Antibody replacements against citrate lyase acyl carrier protein

The starting design is an antibody Fv modeled against a strand edge and a neighboring helix of citrate lyase acyl carrier protein from an Acholeplasmataceae bacterium. All structures and binding effects here are computed, and none has been tested by experiment.

Target, possibly a single domain: MKIGIAGSLESSDCLVRAEASDKLEIQIESTVFEFFGNQIRKVILSTLEELGIKAIKIHVNDKGALDYTIRSRLLAAARRMEAS

Starting design: VH: QVQLQESGPGLVKPSETLSLTCTVSGGSISRYDNHLGWIRQPPGKGLEWIGSIYFGENTDYNPSLKSRVTISVDTSKNQFSLKMNSMTAADTAVYYCARGDFKEEGNTITLYPYFFEYWGQGTLVTVSS VL: QSALTQPPSVSGAPGQRVAISCTGSSANIGAGYSVHWYQQLPRTAPKLLIYGNNQRPSGVPDRFSGSQSGTSASLVITGLQPEDEADYFCQSLDSSIGGGVFGTGTKVTVL

Predicted starting complex, target first:
């Protein structure tokens, strides 16, 4: 099973786990989920669109990361998934 | 409640291009939240997937039709379209537009590729001289 | 032809159980791809009946159930009712086609 992990659980960071899948599945845990859950989802989806990825399992554990940080961690996790 | 409605000509001459539009109401087309498709059904026959568009501009087409099919989205008009070139009598069918949305359960969202939750009522397209 | 084969017809009396098979291959159901089922009443558009192998959308009665095993899937209707007379189609992703494929369709007749 191909898996990639990037980031951390430090304040203002996020930990992203990417797994190969036959469907798109996105699970978000965030300290700011009530206010930013939809925004975090949109950042994830726009990043996947740029990568041409239509099926993947993503788990994001967000500790208040900026959109740029979420994007960077997802990109790294996806690259590591492909290399594994 | 999301609703889909096909529009376009009911009669097309052989060799001409079919152009159909699907108008979405009761919800918006979000390039990230849904999977849009076209399916046809010749009279008295089964369903044939024509193609789908998802994540904005990612398209997949049935290989048997790929050389003559284009699907596009206009989010400002809340519409998506089918163009099919070089129509023949074998292309006579009811044409359906369809849409599948993300399924949300708690903090998890899931999109099943190519499943269609919402369907238009269908429009008969006859190819005849 | 279709990569997903269904019996052309099945029948049952009201209250009985019918099962509809959907036979695929290693390129589709056998690859672990989810199976969806659609009901098509006469002269109407298809309606989603089961998604993700066994999930019922809101409004679909629990007498409809789906399952998947190996390269095949099954739709079961218990407590068959006259309004269940319709055509039923399975659907799965197929890796050789690179998209979704519909099964050949099954007409359910209520005797």
């Amino acid at each position: 099973m191909k898996i990639g992990i990037a980031g951390s659980l430090e304040s203002s960071d996020c930990l992203v786990r990417a797994e190969a899948s036959d469907k798109l599945e996105i699970q978000i845990e965030s300290t700011v989920f009530e206010f930013f859950g939809n925004q975090i989802r949109k950042v994830i989806l726009s990043t996947l669109e740029e990568l041409g990825i239509k099926a993947i399992k993503i788990h994001v554990n967000d500790k208040g990361a900026l959109d740029y940080t979420i994007r960077s961690r997802l990109l790294a996790a996806a690259r590591r998934m492909e290399a594994s | 409640q999301v609703q889909l409605q096909e529009s376009g000509p009911g009669l097309v001459k052989p060799s001409e291009t079919l152009s159909l539009t699907c108008t979405v109401s009761g919800g918006s087309i979000s390039r990230y939240d849904n999977h849009l498709g076209w399916i046809r059904q010749p009279p008295g026959k089964g369903l044939e997937w024509i193609g789908s568009i998802y994540f904005g501009e990612n398209t997949d087409y049935n290989p048997s039709l790929k050389s003559r099919v284009t699907i596009s989205v206009d989010t400002s008009k809340n519409q998506f379209s089918l163009k099919m070139n070089s129509m023949t009598a074998a292309d006579t069918a009811v044409y359906y537009c369809a849409r599948g949305d993300f399924k949300e359960e708690g903090n998890t969202i899931t999109l099943y590729p190519y499943f269609f939750e919402y369907w238009g009522q269908g429009t008969l397209v006859t190819v005849s001289s | 032809q279709s990569a997903l084969t269904q019996p052309p017809s099945v029948s049952g009396a009201p209250g009985q159980r019918v099962a509809i098979s959907c036979t695929g291959s290693s390129a589709n159901i056998g690859a672990g791809y989810s199976v969806h089922w659609y009901q098509q009443l006469p002269r109407t558009a298809p309606k989603l009946l089961i998604y993700g192998n066994n999930q019922r959308p809101s409004g679909v009665p629990d007498r409809f159930s789906g399952s998947q095993s190996g390269t095949s899937a099954s739709l079961v209707i218990t407590g068959l009712q006259p309004e269940d007379e319709a055509d039923y189609f399975c659907q799965s992703l197929d890796s050789s086609i690179g998209g979704g494929v519909f099964g050949t369709g099954t007409k359910v007749t209520v005797l």

Numbering is sequential along each chain. Antibody residues carry HC (heavy chain) or LC (light chain), and unprefixed residues belong to the target.

HC CDR-H3 runs along the strand, with HC N107, HC I109 and HC L111 making backbone hydrogen bonds to I28, I26 and L24. HC Y32, HC F55 and HC F102 lie against helix residue L45. Salt bridges join HC R31 to E49 and HC D60 to K54, while LC Y33 rests on D22. Each mutant is compared with the parent sequence, the best design up to that point.

1. What does HC I109L do? Predicted affinity falls sharply. The isoleucine pairs with the I26 backbone and packs against I26 and R41, whereas the mutant has no reliable pose. Leucine only moves a branch point, and the contacts do not explain so large a loss.

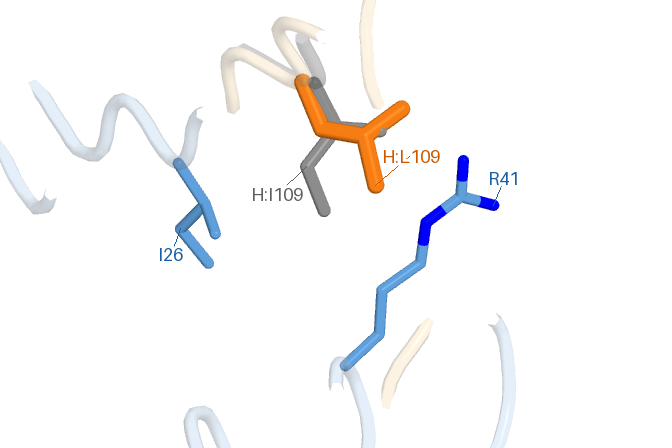
HC I109L beside target I26 and R41, with the old side chain gray, the new one orange and target residues blue. Only one of the repeated predictions is pictured each time, with dashes for its possible hydrogen bonds; a bond that most other predictions lack is treated as absent in the text.

2. How does HC D33V/T108V/P113L fare? It is predicted to weaken binding greatly. In the parent sequence, HC D33 grazes R41 and K42, HC T108 brushes the strand, and HC P113 lies against K23. The mutant cannot be placed with confidence. Losing proline may loosen CDR-H3, but any of the three could be responsible.

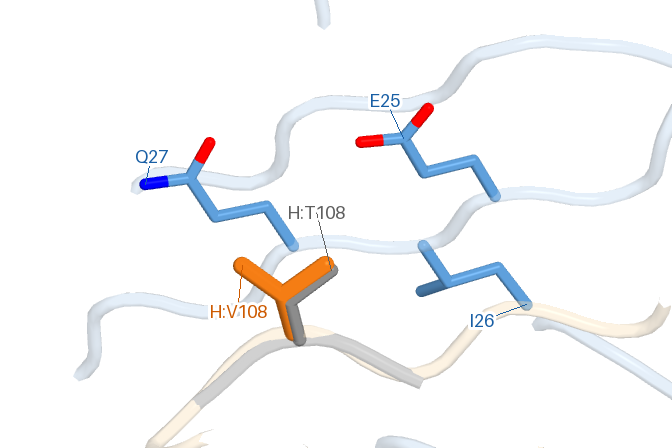
HC T108V beside target E25, I26 and Q27.

3. What follows from HC D60W/I109L/T110S? Predicted affinity rises, and this becomes the parent sequence. HC W60 trades a salt bridge for packing on K54, whose long aliphatic stem can suit an aromatic ring. HC S110 sits against E25, which threonine only skimmed. HC L109 keeps the I26 backbone bond and R41 contact. Since leucine alone fared badly, its companions probably supply the gain or change its surroundings.

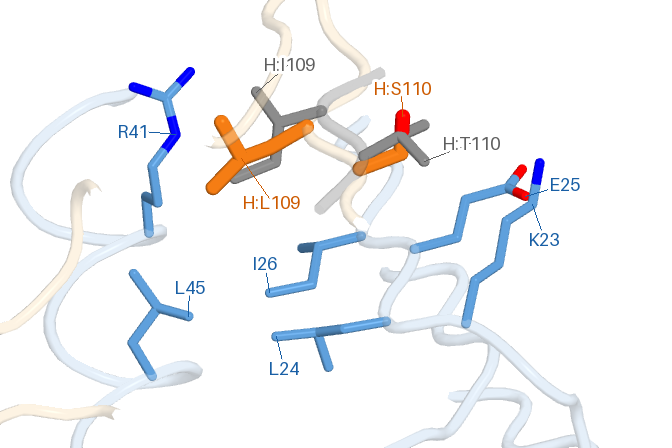
HC I109L/T110S with target K23, L24, E25, I26, R41 and L45.

4. What about HC N58V? This replacement is predicted to strengthen binding and is carried forward. The asparagine in CDR-H2 hydrogen-bonds to the E49 backbone, while valine settles against K42, L45 and S46. The pose shifts, bringing HC Y54 onto L45 and HC F55 onto R41. A compact nonpolar group appears to suit this helix face.

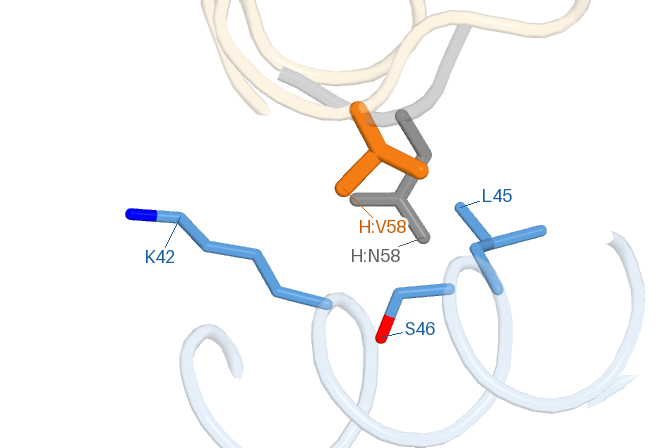
HC N58V with target K42, L45 and S46, the old binder laid onto the new pose.

5. What happens with HC E57H and LC D94Y/I97Q? Predicted affinity falls. HC E57 forms a salt bridge with K42, and both LC residues hydrogen-bond to K54 through backbone atoms. None of the new residues holds a steady contact. Losing the negative charge opposite K42 is one plausible cost, though the effects cannot be separated.

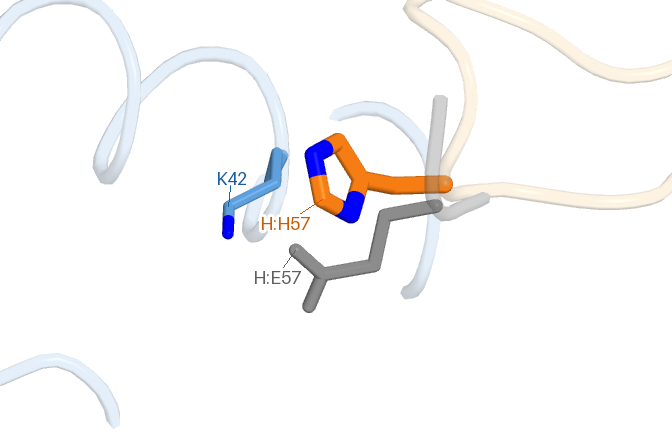
HC E57H beside target K42.

6. Where does HC L109F with LC S34E/D94K lead? Predicted affinity drops steeply. The original residues engage I26 and R41, D22, and K54, respectively, but no dependable pose emerges for the mutant. Phenylalanine may crowd the strand, while both new charges could face like charges on the target.

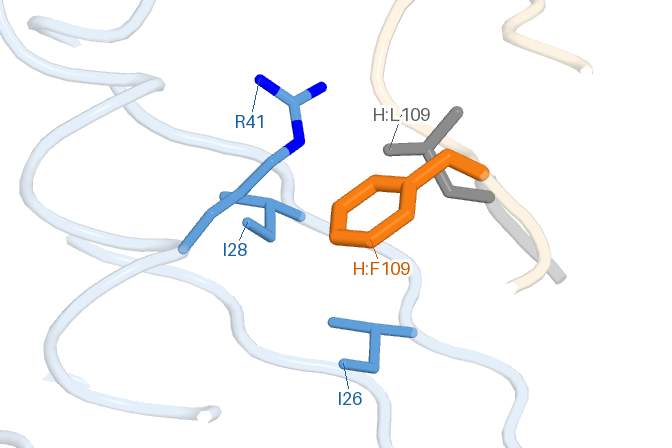
HC L109F with target I26, I28 and R41.

7. What is the effect of HC Y54L/Y114F? The pair is predicted to weaken binding. HC L54 loses tyrosine's contact with L45, whereas HC F114 still lies on K54. HC L111 also stops packing on L24. A new salt bridge from HC E104 to R41 apparently does not compensate.

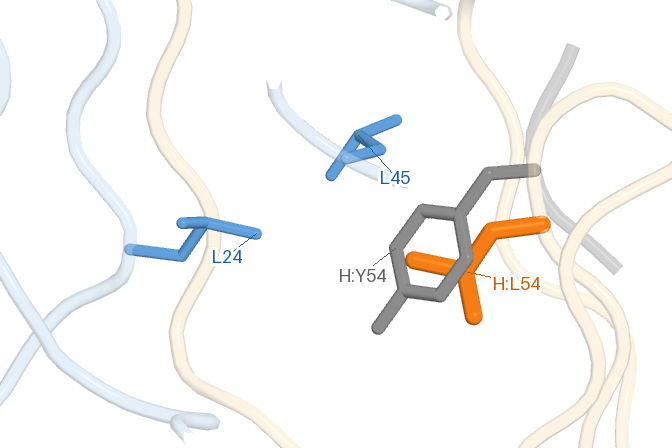
HC Y54L beside target L24 and L45.

8. How does HC L109E/Y112P compare? Predicted affinity is far lower. The leucine contacts I26 and R41 and the tyrosine covers D22 and K23, but the mutant's placement is uncertain. Glutamate puts charge into a packing position, and proline removes a ring and restricts the backbone. Either could upset the strand pairing.

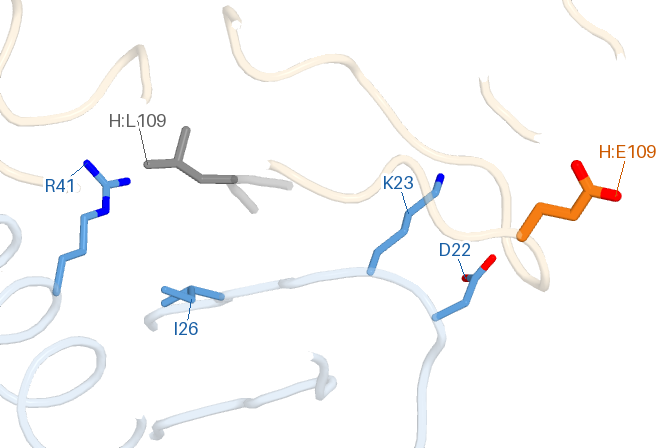
HC L109E with target D22, K23, I26 and R41, the mutant laid onto the earlier design's pose.

9. What comes of HC Y32D/G100S? Predicted affinity rises, giving a new parent sequence. In CDR-H1, tyrosine packs on N38 and K42, while aspartate keeps the N38 contact and adds a hydrogen bond to it. HC 100 has no steady target contact as glycine or serine, though it might shape the loop. HC Y54 and HC W60 now reach L24. Neither replacement can take sole credit.

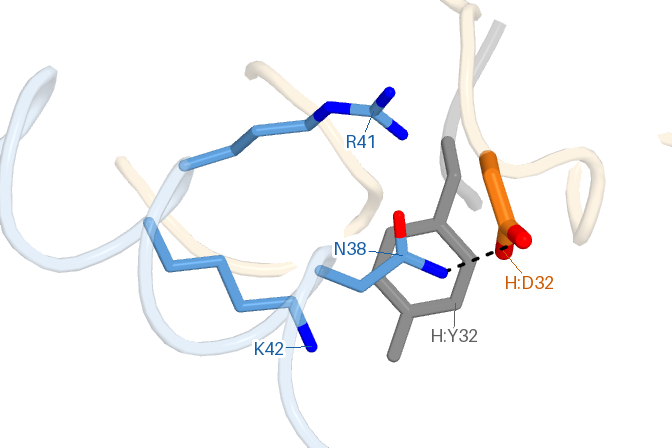
HC Y32D with target N38, R41 and K42.

10. What does HC Y114F do alone? It is predicted to weaken binding. Both rings lie on K54, so that contact does not explain the loss. Elsewhere, HC Y54 and HC W60 leave L24, and the tryptophan loses its hydrogen bond to the L45 backbone. The tyrosine hydroxyl may help maintain this arrangement indirectly.

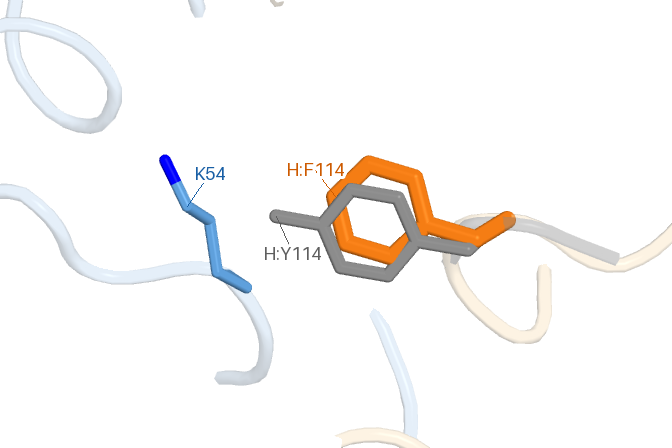
HC Y114F beside target K54.

11. And HC D32Y/W60S? Predicted affinity falls a long way. Tyrosine touches N38 without aspartate's hydrogen bond. HC W60 spans L24, L45, E49 and K54, whereas serine offers only hydrogen bonds to the last two. HC Y54 also leaves L24 and L45, suggesting that lost hydrophobic coverage contributes.

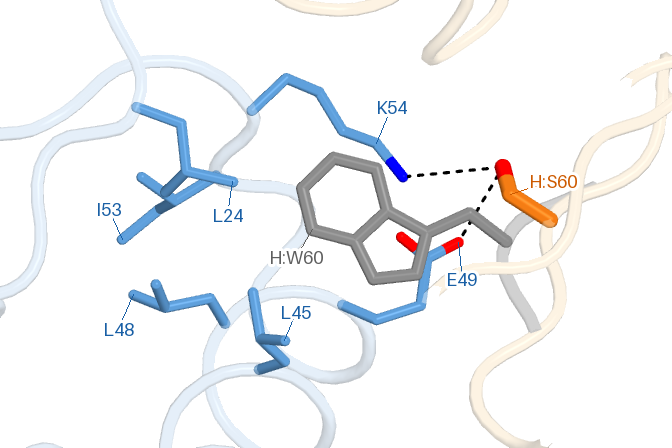
HC W60S with target L24, L45, L48, E49, I53 and K54.

12. How does HC Y54L fare by itself? Predicted affinity falls. Tyrosine touches both L24 and L45, but leucine reaches only L45, and HC P113 also leaves L24. The larger ring seems better able to span strand and helix.

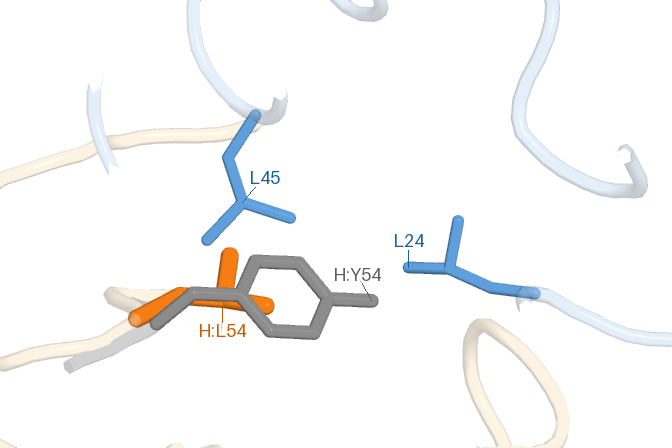
HC Y54L beside target L24 and L45.

13. What results from HC W60S/F115T? This mutant is predicted to weaken binding. Serine again bonds to E49 and K54 in place of tryptophan's broad packing, and HC E57 and HC V58 stop packing on K42. HC 115 makes no steady target contact in either form, so the missing tryptophan is the likelier cause, though an indirect effect remains possible.

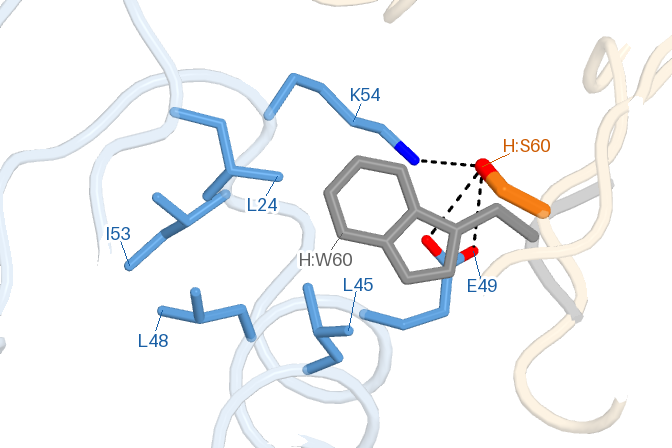
HC W60S with target L24, L45, L48, E49, I53 and K54.

14. What does LC S34E do alone? Predicted affinity drops sharply. The serine in CDR-L1 hydrogen-bonds to D22, whereas glutamate presses a negative charge against that aspartate. Repulsion is the likely explanation, and it may also contribute in mutant 6.

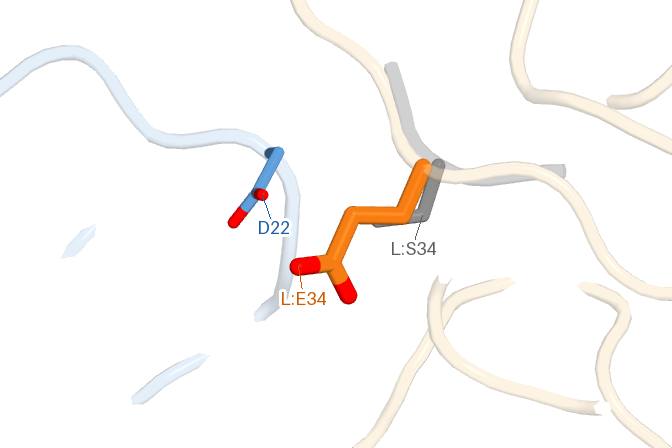
LC S34E beside target D22.

15. What is the effect of HC D32Y/W60S/F102I? It is predicted to weaken binding substantially. The N38 hydrogen bond disappears, HC S60 only grazes K54, and HC I102 loses phenylalanine's faint contact with L24. Mutant 11 already shows a large loss from the first two replacements, so the isoleucine's own effect is unclear.

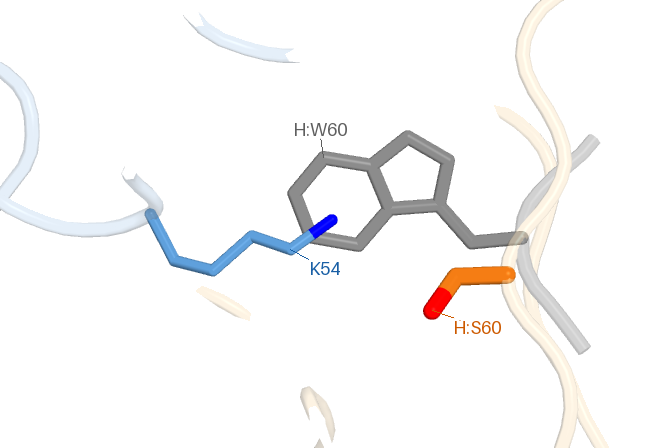
HC W60S beside target K54, the old binder laid onto the new pose.

The best design overall is mutant 9, which carries HC Y32D/N58V/D60W/G100S/I109L/T110S. Its interface is modeled with confidence, and its predicted affinity is far above that of the starting design.

Final design: VH: QVQLQESGPGLVKPSETLSLTCTVSGGSISRDDNHLGWIRQPPGKGLEWIGSIYFGEVTWYNPSLKSRVTISVDTSKNQFSLKMNSMTAADTAVYYCARSDFKEEGNTLSLYPYFFEYWGQGTLVTVSS VL: QSALTQPPSVSGAPGQRVAISCTGSSANIGAGYSVHWYQQLPRTAPKLLIYGNNQRPSGVPDRFSGSQSGTSASLVITGLQPEDEADYFCQSLDSSIGGGVFGTGTKVTVL

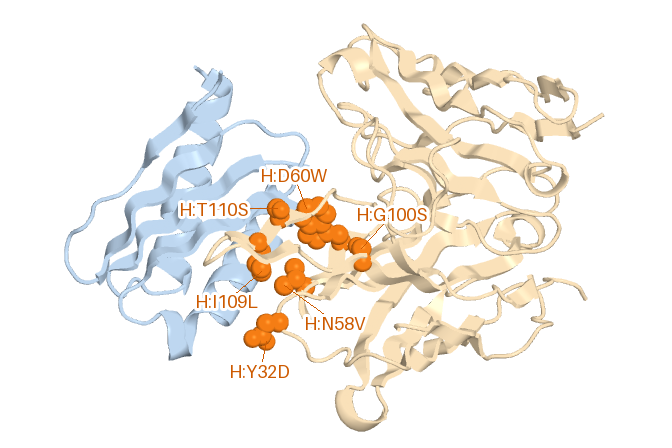
The final complex, with the target pale blue, the binder pale orange and side chains that differ from the start as orange spheres.

The predictions favor a binder that pairs with the L24–I28 strand and covers the adjacent helix. CDR-H3 supplies the backbone bonds, with an aliphatic side chain at HC 109 against R41, although leucine there is favored only alongside other replacements. Large aromatics at HC 54 and HC 60 span L24 and L45, HC F55 and a compact valine at HC 58 cover the helix, and tyrosine is preferred to phenylalanine at HC 114 beside K54.

Around this core, the favored design places aspartate at HC 32 by N38, glutamate at HC 57 by K42, and a small, neutral hydrogen-bond donor at LC 34 by D22. The predictions argue against negative charge facing D22 and against shrinking the aromatics over L24 and L45, and they suggest caution with bulk, charge or new prolines along the strand-pairing segment.